The target is the restriction alleviation protein, with the sequence: MVEMDNLKPCPFCGGEVAIAEGGYRQTRWMYVTRGNKENRCNCYVIMESKTYNFDSSEKDKEKIKADLIEAWNKRIYKS

The starting antibody Fv, its heavy chain (HC) and light chain (LC) each numbered sequentially, is: VH: QVQLVQSGAEVKKPGSSVKVSCKASGGTFRNFMIHWVRQAPGQGLEWIGRIIQYNDTTNYNQKFKGRATITADKSTSTAYMELSSLRSEDTAVYYCARHNYYTTKEDEYWGQGTLVTVSS VL: QIQLTQSPSSLSASVGDRVTITCSASSSLSGLYWYQQKPGKAPKAWIYYTSTLLSGVPSRFSGSGSGTDYTLTISSLQPEDFATYYCQQYYNDLVTFGGGTKVEIK

Folding the sequences together gives this model.
């Protein structure tokens, strides 16, 4: 699992989430999913990043991850 | 242990349709990428298309667009490939292959194949 | 759509021989995949990313290449290696297989 310092909890249940990586052949993507702790999210909502190549630079991967975190943290409706 | 079990062999007449099933068992994963590949007797492998089970997103080999339809039923963990307007050159073994969409591990599983024979 | 041309289409070899199979692409690839298939069975993934052997694949197998030209090599052919080998590529959500190379026992 990837670092969670800036990743907000699930907006539906308040549970812990984390970022993991999926892939097929050379194509990769990151996604927000339930975390590993006892208070982990039990929702089945997944948010996926843009795709990238498995050998993309760390700078490009860091930007894709940052964009995913920003999208996940966005709360367009105040609750 | 994950297994893919395909439906049994079929004999079809030209102009008809066939629907081959591919059931996943032995696992709890519901979010798969399922590919369909066929192989005519004595010939090579030919990719038909694939579906991402989570959101039913499909992509097809252009050769089969308009004739092939790939679907999935999450409640039964089963994927389907339907091929219409069958011709004798569609005689082949049809395989399904599964990849877990949410891992980077290359854990690819294949069904046993389904023989479809198209003859008059 | 990218085309893959394998050569030779078939070959006969003896146990212990060095065998080389080629796969040529119509456009430059970022990597190539190989499958092994035995008669009556589904294909098995064999080599990923041009040169990475999958778990359980014997070290006598190797893959190499770049751009449009790729090879699979068996350094010392064994009885269990008699099979058909297919190259495969994945680009822009589309899959293409080569025509296959049948390796037969002499």
């Amino acid at each position: 699992m990837v670092e969670m310092d800036n990743l907000k909890p699930c907006p539906f249940c308040g549970g812990e989430v984390a970022i993991a990586e999926g892939g097929y052949r050379q194509t990769r993507w990151m996604y927000v999913t339930r975390g590993n702790k006892e208070n982990r999210c039990n929702c089945y909502v997944i948010m996926e990043s843009k795709t990238y190549n498995f050998d993309s630079s760390e700078k490009d991967k860091e930007k894709i991850k940052a964009d995913l975190i920003e999208a996940w943290n966005k709360r367009i409706y105040k609750s | 242990q994950v297994q893919l079990v395909q439906s049994g062999a079929e004999v079809k007449k030209p102009g008809s349709s066939v629907k081959v099933s591919c059931k996943a068992s032995g696992g709890t994963f519901r979010n798969f990428m399922i590919h369909w590949v066929r192989q005519a007797p004595g010939q090579g492998l030919e990719w038909i298309g694939r579906i991402i089970q989570y959101n039913d997103t499909t992509n097809y080999n252009q050769k089969f667009k308009g004739r092939a339809t790939i679907t999935a039923d999450k409640s039964t963990s089963t994927a389907y490939m339907e091929l219409s307007s069958l011709r004798s050159e569609d005689t082949a073994v049809y395989y399904c292959a599964r990849h877990n969409y949410y891992t980077t591990k290359e854990d690819e599983y294949w069904g046993q194949g389904t023989l479809v024979t198209v003859s008059s | 759509q990218i085309q893959l041309t394998q050569s030779p289409s078939s070959l006969s070899a003896s146990v212990g021989d060095r065998v080389t199979i080629t796969c040529s692409a119509s456009s430059s690839l970022s990597g190539l995949y190989w499958y092994q298939q035995k008669p009556g069975k589904a294909p098995k993934a064999w080599i990923y990313y041009t040169s990475t052997l999958l778990s359980g694949v014997p070290s006598r197998f190797s893959g190499s290449g770049s751009g449009t030209d790729y090879t699979l090599t068996i350094s010392s052919l064994q009885p269990e290696d008699f099979a058909t080998y297919y190259c495969q590529q994945y680009y822009n959500d589309l899959v293409t297989f080569g025509g296959g190379t049948k390796v037969e026992i002499k």

All structures and outcomes described here are computed predictions, and no binding was measured.

The first mutant changes HC Tyr102 to Ala and LC Tyr90 to Leu. HC Tyr102 lies against target Tyr31 and Ile46, hydrogen-bonding to Glu48 and, through the backbone, to Tyr31. LC Tyr90 rests on target Tyr24 and Arg25 and makes a backbone hydrogen bond to Gln26. According to the structural model, the pair greatly decreases binding. No reliable complex emerges. Losing both aromatic rings probably removes much packing, though neither edit can be blamed individually.

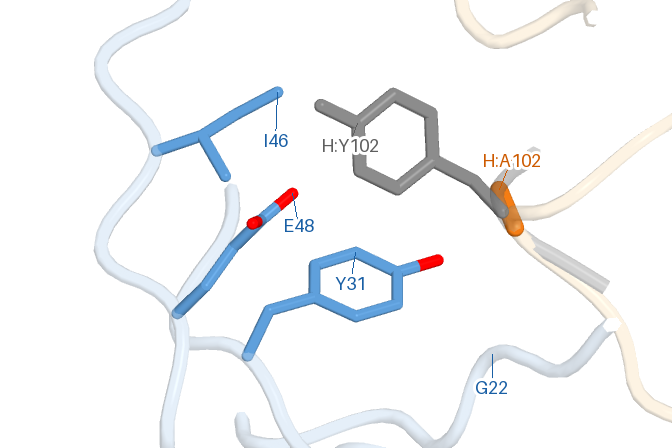
HC Tyr102 to Ala, with the old side chain in gray, the new one in orange, and target Tyr31, Ile46 and Glu48 in blue. Throughout, dashed lines are the polar contacts of just the one model drawn; some don't hold up in repeat predictions, and the text doesn't count them.

The next edit, HC Tyr102 to Ile, replaces the same tyrosine beside target Tyr31, Ile46 and Glu48. Given this edit, the antibody will likely bind about as well as the baseline, the best design so far. Isoleucine keeps the backbone bond and packing with target Tyr31 but loses Ile46 and Glu48, suggesting that the tyrosine's hydrogen bond to Glu48 brings little net benefit. The starting design remains the baseline.

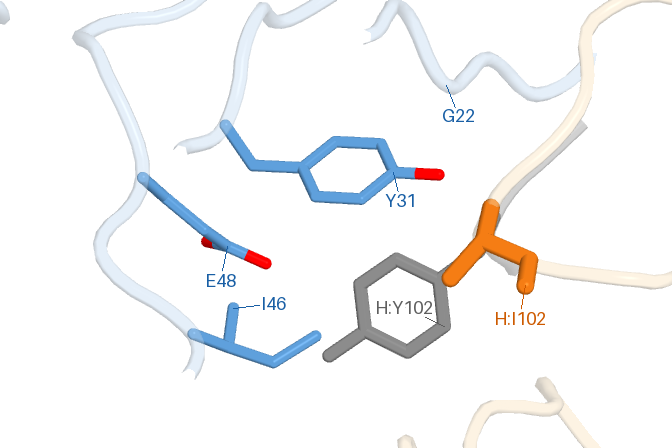
HC Tyr102 to Ile, beside target Tyr31, Ile46 and Glu48.

HC His35 to Trp enlarges a CDR-H1 residue that sits against target Tyr24. With this edit, predicted binding goes down. The antibody's placement becomes uncertain, so its new contacts cannot be described, but the indole is plausibly too large for the space beside the target's ring.

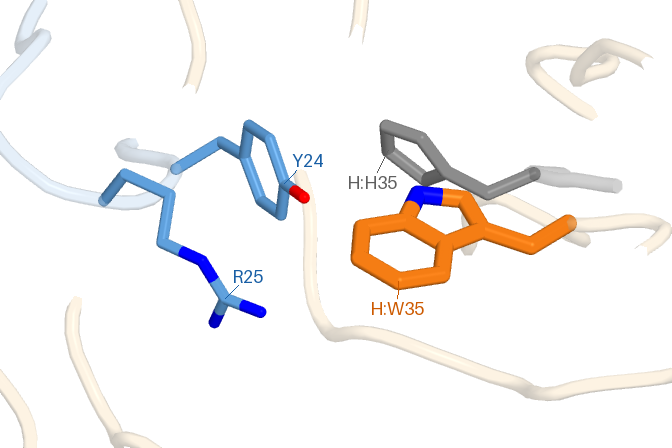
HC His35 to Trp, with target Tyr24 and Arg25.

In CDR-H3, HC His99 to Leu is combined with HC Thr103 to Asn. The histidine contacts target Tyr24 and hydrogen-bonds to the backbone of Gly23, while the threonine pairs with that glycine backbone to backbone. By the model's reckoning, this mutant is a far weaker binder than the baseline. It has no well-defined bound arrangement. Leucine cannot supply a side-chain hydrogen bond, and asparagine may alter the loop's shape, so either edit could contribute.

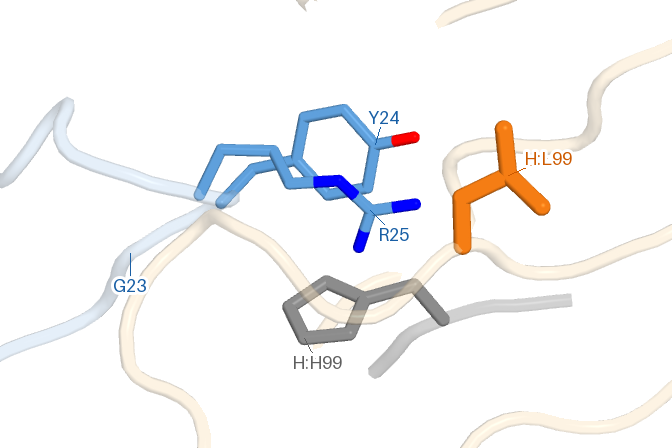
HC His99 to Leu, overlaid on the baseline's pose, with target Gly23, Tyr24 and Arg25.

HC Thr104 to Trp replaces a small CDR-H3 side chain nestled against target Glu21, Gly22 and Arg28. The structural model indicates that this sharply decreases binding. It cannot place the mutant with confidence. A likely reason is that the loop runs too close to the target's strands here to accommodate so bulky a ring.

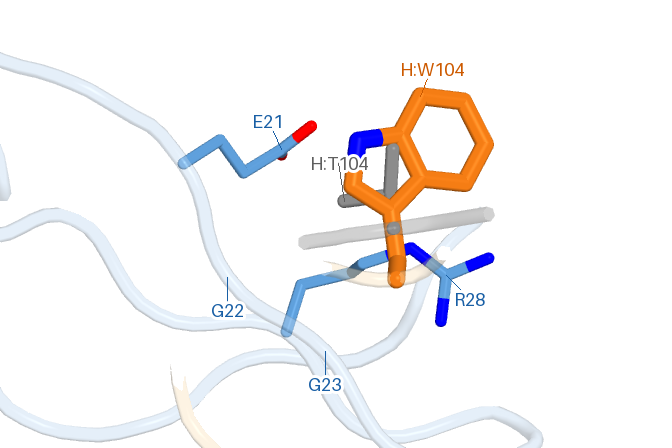
HC Thr104 to Trp, facing target Glu21, Gly22, Gly23 and Arg28.

Another mutant pairs LC Tyr33 to Asp with LC Tyr90 to Asn. LC Tyr33 lies along target Arg25 and hydrogen-bonds to the backbone and side chain of Gln26, while LC Tyr90 contacts target Tyr24, Arg25 and Gln26. Given both edits, the antibody will likely bind much worse. No dependable interface is predicted. Short polar side chains probably cannot replace the broad aromatic surfaces around the arginine, even when one carries a complementary charge, although the separate effects are unknown.

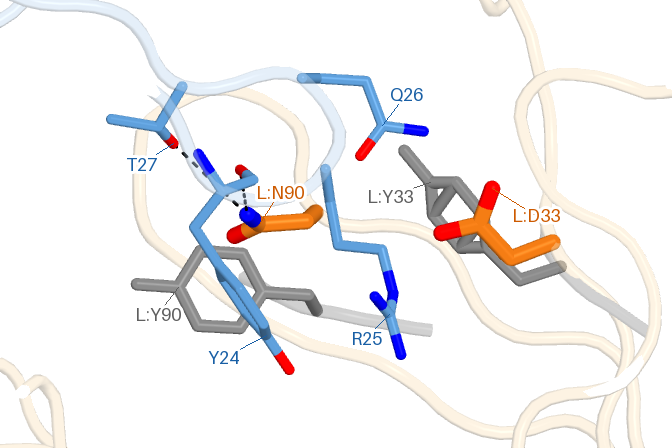
LC Tyr90 to Asn and LC Tyr33 to Asp, with target Tyr24, Arg25, Gln26 and Thr27.

HC Tyr102 to Asn comes with HC Glu108 to Phe. The tyrosine touches target Tyr31, Ile46 and Glu48, and the glutamate forms a salt bridge with target Arg25. When both edits are made, computed binding falls steeply. The bound geometry is unresolved. Asparagine may suit the hydrophobic patch poorly, and phenylalanine may crowd the arginine while offering it no countercharge, but this mutant cannot distinguish the two explanations.

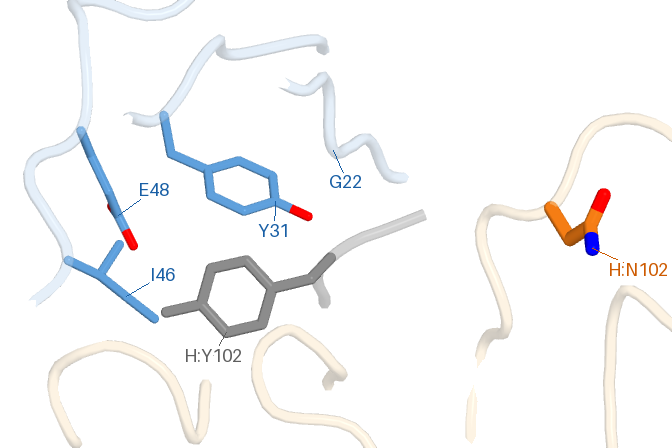
HC Tyr102 to Asn, overlaid on the baseline's pose, with target Tyr31, Ile46 and Glu48.

LC Tyr48 to Glu alters a framework residue that leans on target Arg25 and hydrogen-bonds to it. The model rates this mutant about as good a binder as the baseline, which is retained. Despite its negative charge, the glutamate makes no persistent contact with the target. The tyrosine appears dispensable, perhaps because other antibody residues still surround the arginine.

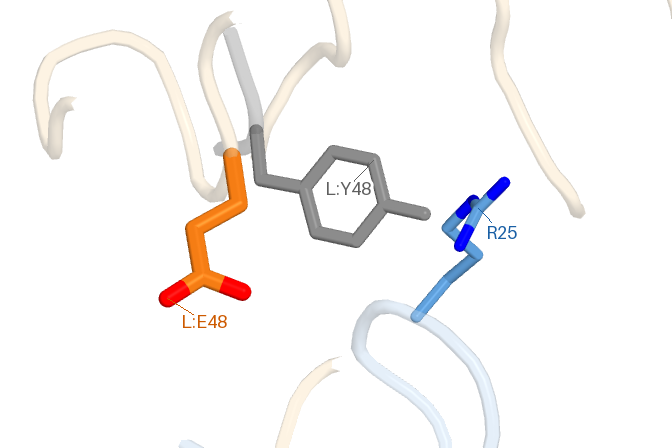
LC Tyr48 to Glu, near target Arg25.

LC Tyr90 to Gln changes only the CDR-L3 residue that covers target Tyr24 and Arg25 and bonds through its backbone to Gln26. According to the structural model, the edit decreases binding. The resulting complex is too uncertain to inspect. Because glutamine could in principle keep a backbone bond, the missing ring is the likelier cause, consistent with both double mutants that replace this tyrosine.

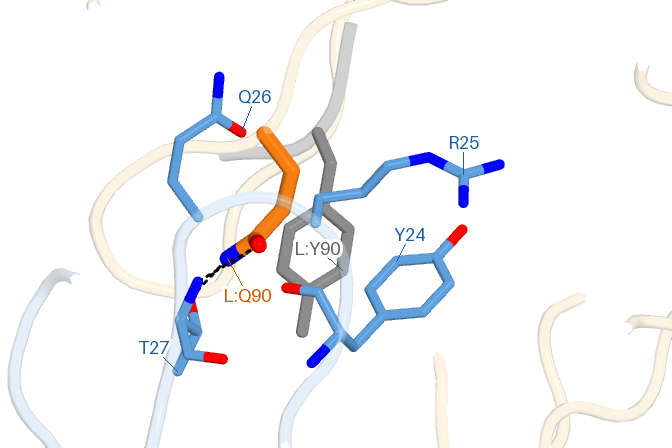
LC Tyr90 to Gln, with target Tyr24, Arg25, Gln26 and Thr27.

LC Ser30 to His enlarges a CDR-L1 residue that only grazes target Gln26 and Asn53. With histidine here, the antibody will likely bind much as before. The new ring does settle against target Gln26, but added contact at the edge of the site seems to be worth little, and the edit is not kept.

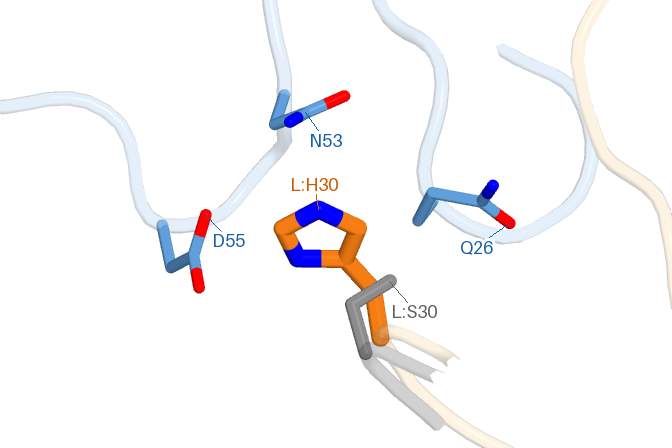
LC Ser30 to His, near target Gln26, Asn53 and Asp55.

HC Glu108 to Asp shortens a side chain that forms a salt bridge with target Arg25, while preserving its charge. If this edit is made, predicted binding stays roughly level, and the baseline stands. Aspartate no longer holds a steady contact with the target. This particular bridge therefore seems expendable, possibly because HC Glu106 also offers the arginine a negative charge.

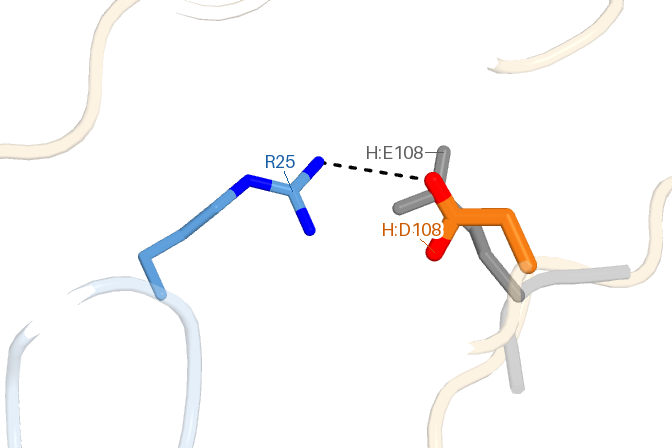
HC Glu108 to Asp, with target Arg25.

HC Thr104 to Ile returns to the position facing target Glu21, Gly22 and Arg28. By the model's reckoning, the mutant binds about as well as the baseline and does not replace it. Isoleucine touches the same residues. Like threonine it is β-branched, and the contrast with tryptophan suggests that fit matters more here than the hydroxyl group.

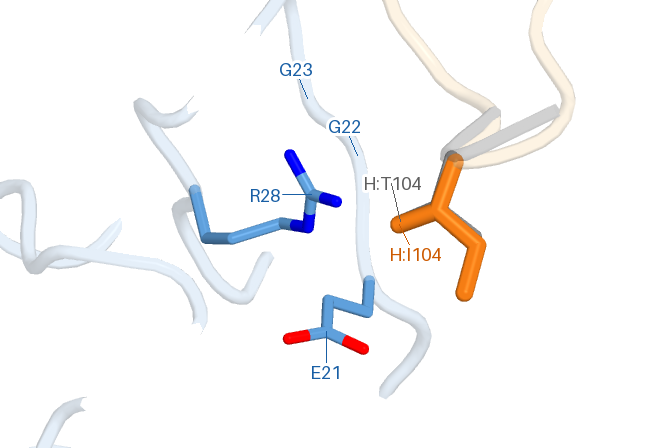
HC Thr104 to Ile, facing target Glu21, Gly22, Gly23 and Arg28.

HC Tyr102 to Phe removes the hydroxyl that bonds to target Glu48 from the ring lying on Tyr31 and Ile46. According to the structural model, this greatly increases binding, and the mutant becomes the baseline. Phenylalanine preserves the packing and the backbone bond to target Tyr31, giving up the bond to Glu48. The hydroxyl may have cost more to strip of water than that bond repaid. Isoleucine also lacks the hydroxyl but misses target Ile46, which could explain why it only breaks even.

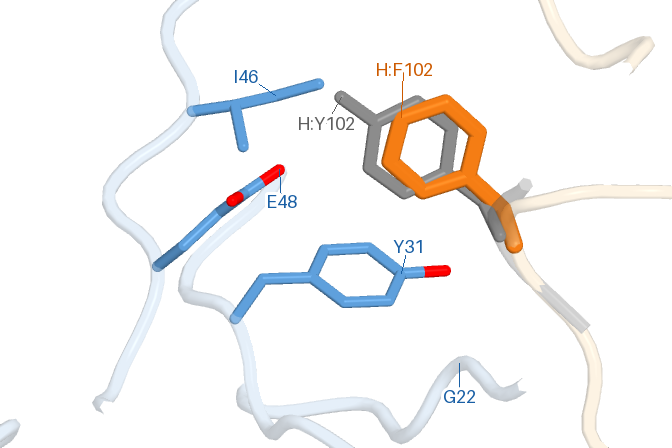
HC Tyr102 to Phe, beside target Tyr31, Ile46 and Glu48.

On this new baseline, HC Tyr54 to Pro replaces a CDR-H2 ring that also rests on target Ile46. Given this edit, the antibody will likely bind far worse. Proline still touches target Ile46, so the contacts alone do not explain the loss. Its smaller surface or its constraint on the loop backbone may be responsible.

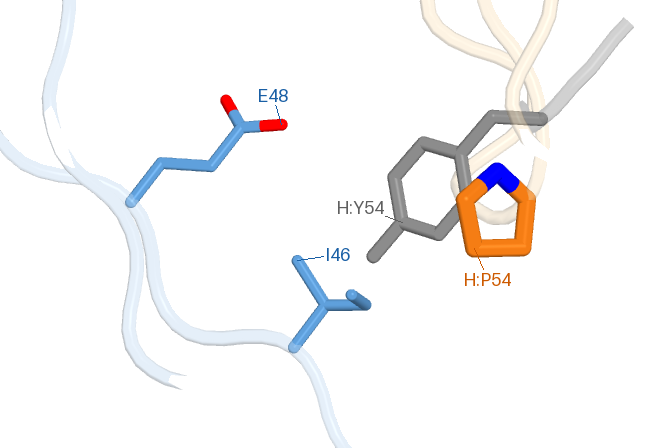
HC Tyr54 to Pro, with target Ile46 and Glu48.

HC Gln53 to Val changes the adjacent residue, which has no lasting contact with the target. With this edit, predicted binding goes up, and valine is carried into the baseline. It makes no steady contact either. Any benefit is presumably indirect, perhaps through the shape of the loop that presents HC Tyr54.

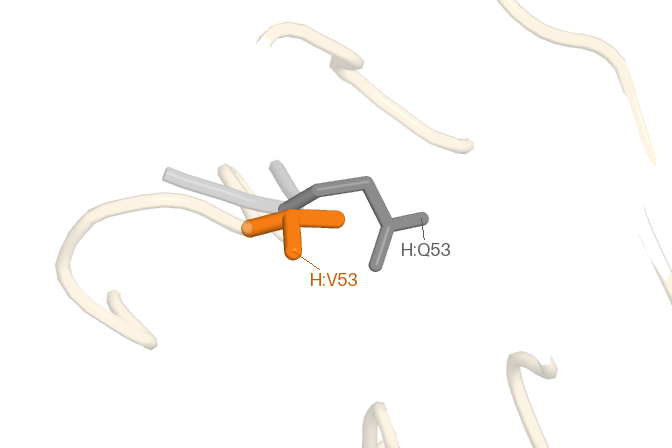
HC Gln53 to Val, with no target residue close enough to be drawn.

HC Thr57 to Ser is made together with LC Gly31 to Ala, and neither original residue consistently touches the target. The model reckons this mutant a stronger binder than the baseline, so both edits are carried forward. The serine remains without a steady contact, while the alanine just brushes target Gln26. Replacing glycine may stiffen CDR-L1, but such a light contact explains little, and the gain cannot be assigned to either edit.

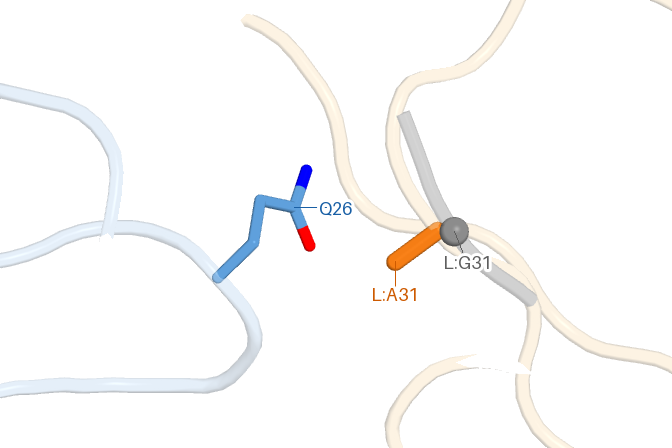
LC Gly31 to Ala, near target Gln26.

HC Thr103 to Gln alters the residue whose backbone pairs with that of target Gly23. The structural model indicates that binding is essentially unaffected, and the edit is not adopted. The backbone bond survives, as suits an interaction that needs no particular side chain. Elsewhere, LC Tyr48 loses its hydrogen bond to target Arg25, again suggesting that this bond is dispensable.

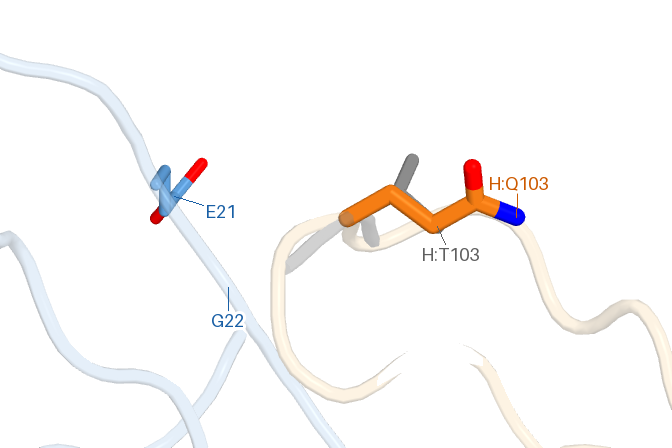
HC Thr103 to Gln, with target Glu21 and Gly22.

LC Leu94 to Val trims a CDR-L3 residue that makes no stable contact with the target. Given valine here, the antibody will likely bind about the same, leaving the baseline in place. Valine does not engage the target either. The salt bridge from HC Glu106 to target Arg25 disappears in this prediction, which suggests some redundancy among the arginine's partners.

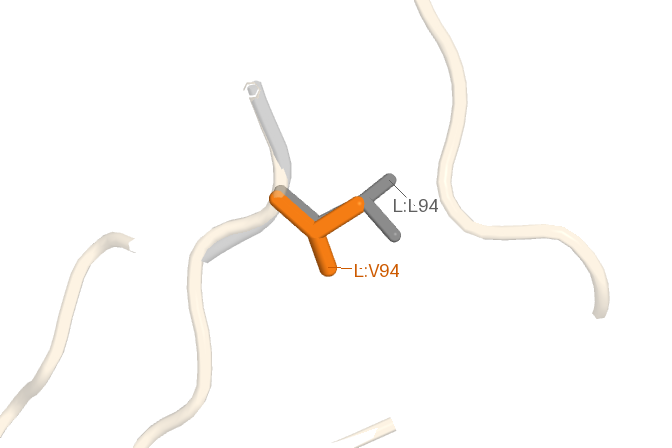
LC Leu94 to Val, with no target residue near enough to be shown.

The best design overall combines HC Gln53 to Val, HC Thr57 to Ser, HC Tyr102 to Phe and LC Gly31 to Ala. Its interface is modelled with confidence, and it is predicted to bind far better than the starting design.

Its sequence is: VH: QVQLVQSGAEVKKPGSSVKVSCKASGGTFRNFMIHWVRQAPGQGLEWIGRIIVYNDSTNYNQKFKGRATITADKSTSTAYMELSSLRSEDTAVYYCARHNYFTTKEDEYWGQGTLVTVSS VL: QIQLTQSPSSLSASVGDRVTITCSASSSLSALYWYQQKPGKAPKAWIYYTSTLLSGVPSRFSGSGSGTDYTLTISSLQPEDFATYYCQQYYNDLVTFGGGTKVEIK

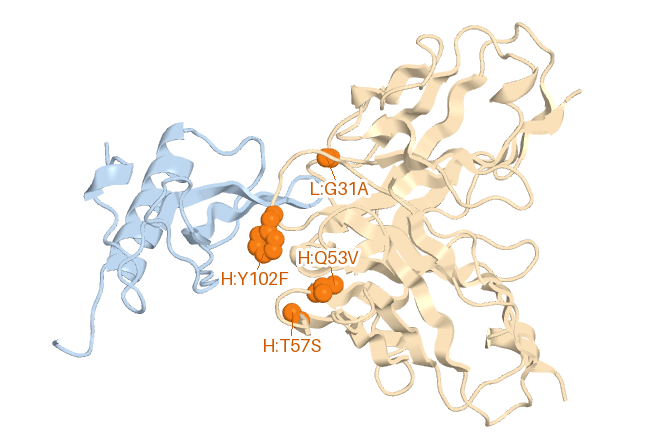
The whole final complex, with the target in pale blue, the antibody in pale orange and the side chains that differ from the start as orange spheres.

The predictions favor a binder that encloses the target's Tyr24, Arg25 and Gln26. HC Met33, His35 and His99 gather around target Tyr24, while LC Tyr33, Tyr49 and Tyr90 lay aromatic surfaces against target Arg25, with the clearest evidence for keeping a ring at LC position 90. LC Tyr35, Tyr48 and Gln88 add hydrogen bonds to that arginine, and HC Glu106 and Glu108 supply countercharge, although either salt bridge or the LC Tyr48 contact appears individually expendable.

Along the target's strands, the favored CDR-H3 keeps its backbone bonds to target Gly23 and Tyr31, sets HC Tyr101 against target Trp29 and Glu48, and has a compact branched residue at HC position 104. At HC position 102 the preference is for phenylalanine, a nonpolar ring spanning target Tyr31 and Ile46. Outside the main contacts, the predictions favor HC Val53 and the combination of HC Ser57 with LC Ala31. They argue against tryptophan at HC positions 35 and 104, proline in place of HC Tyr54, and exchanging several interface residues at once for side chains of very different shape or polarity.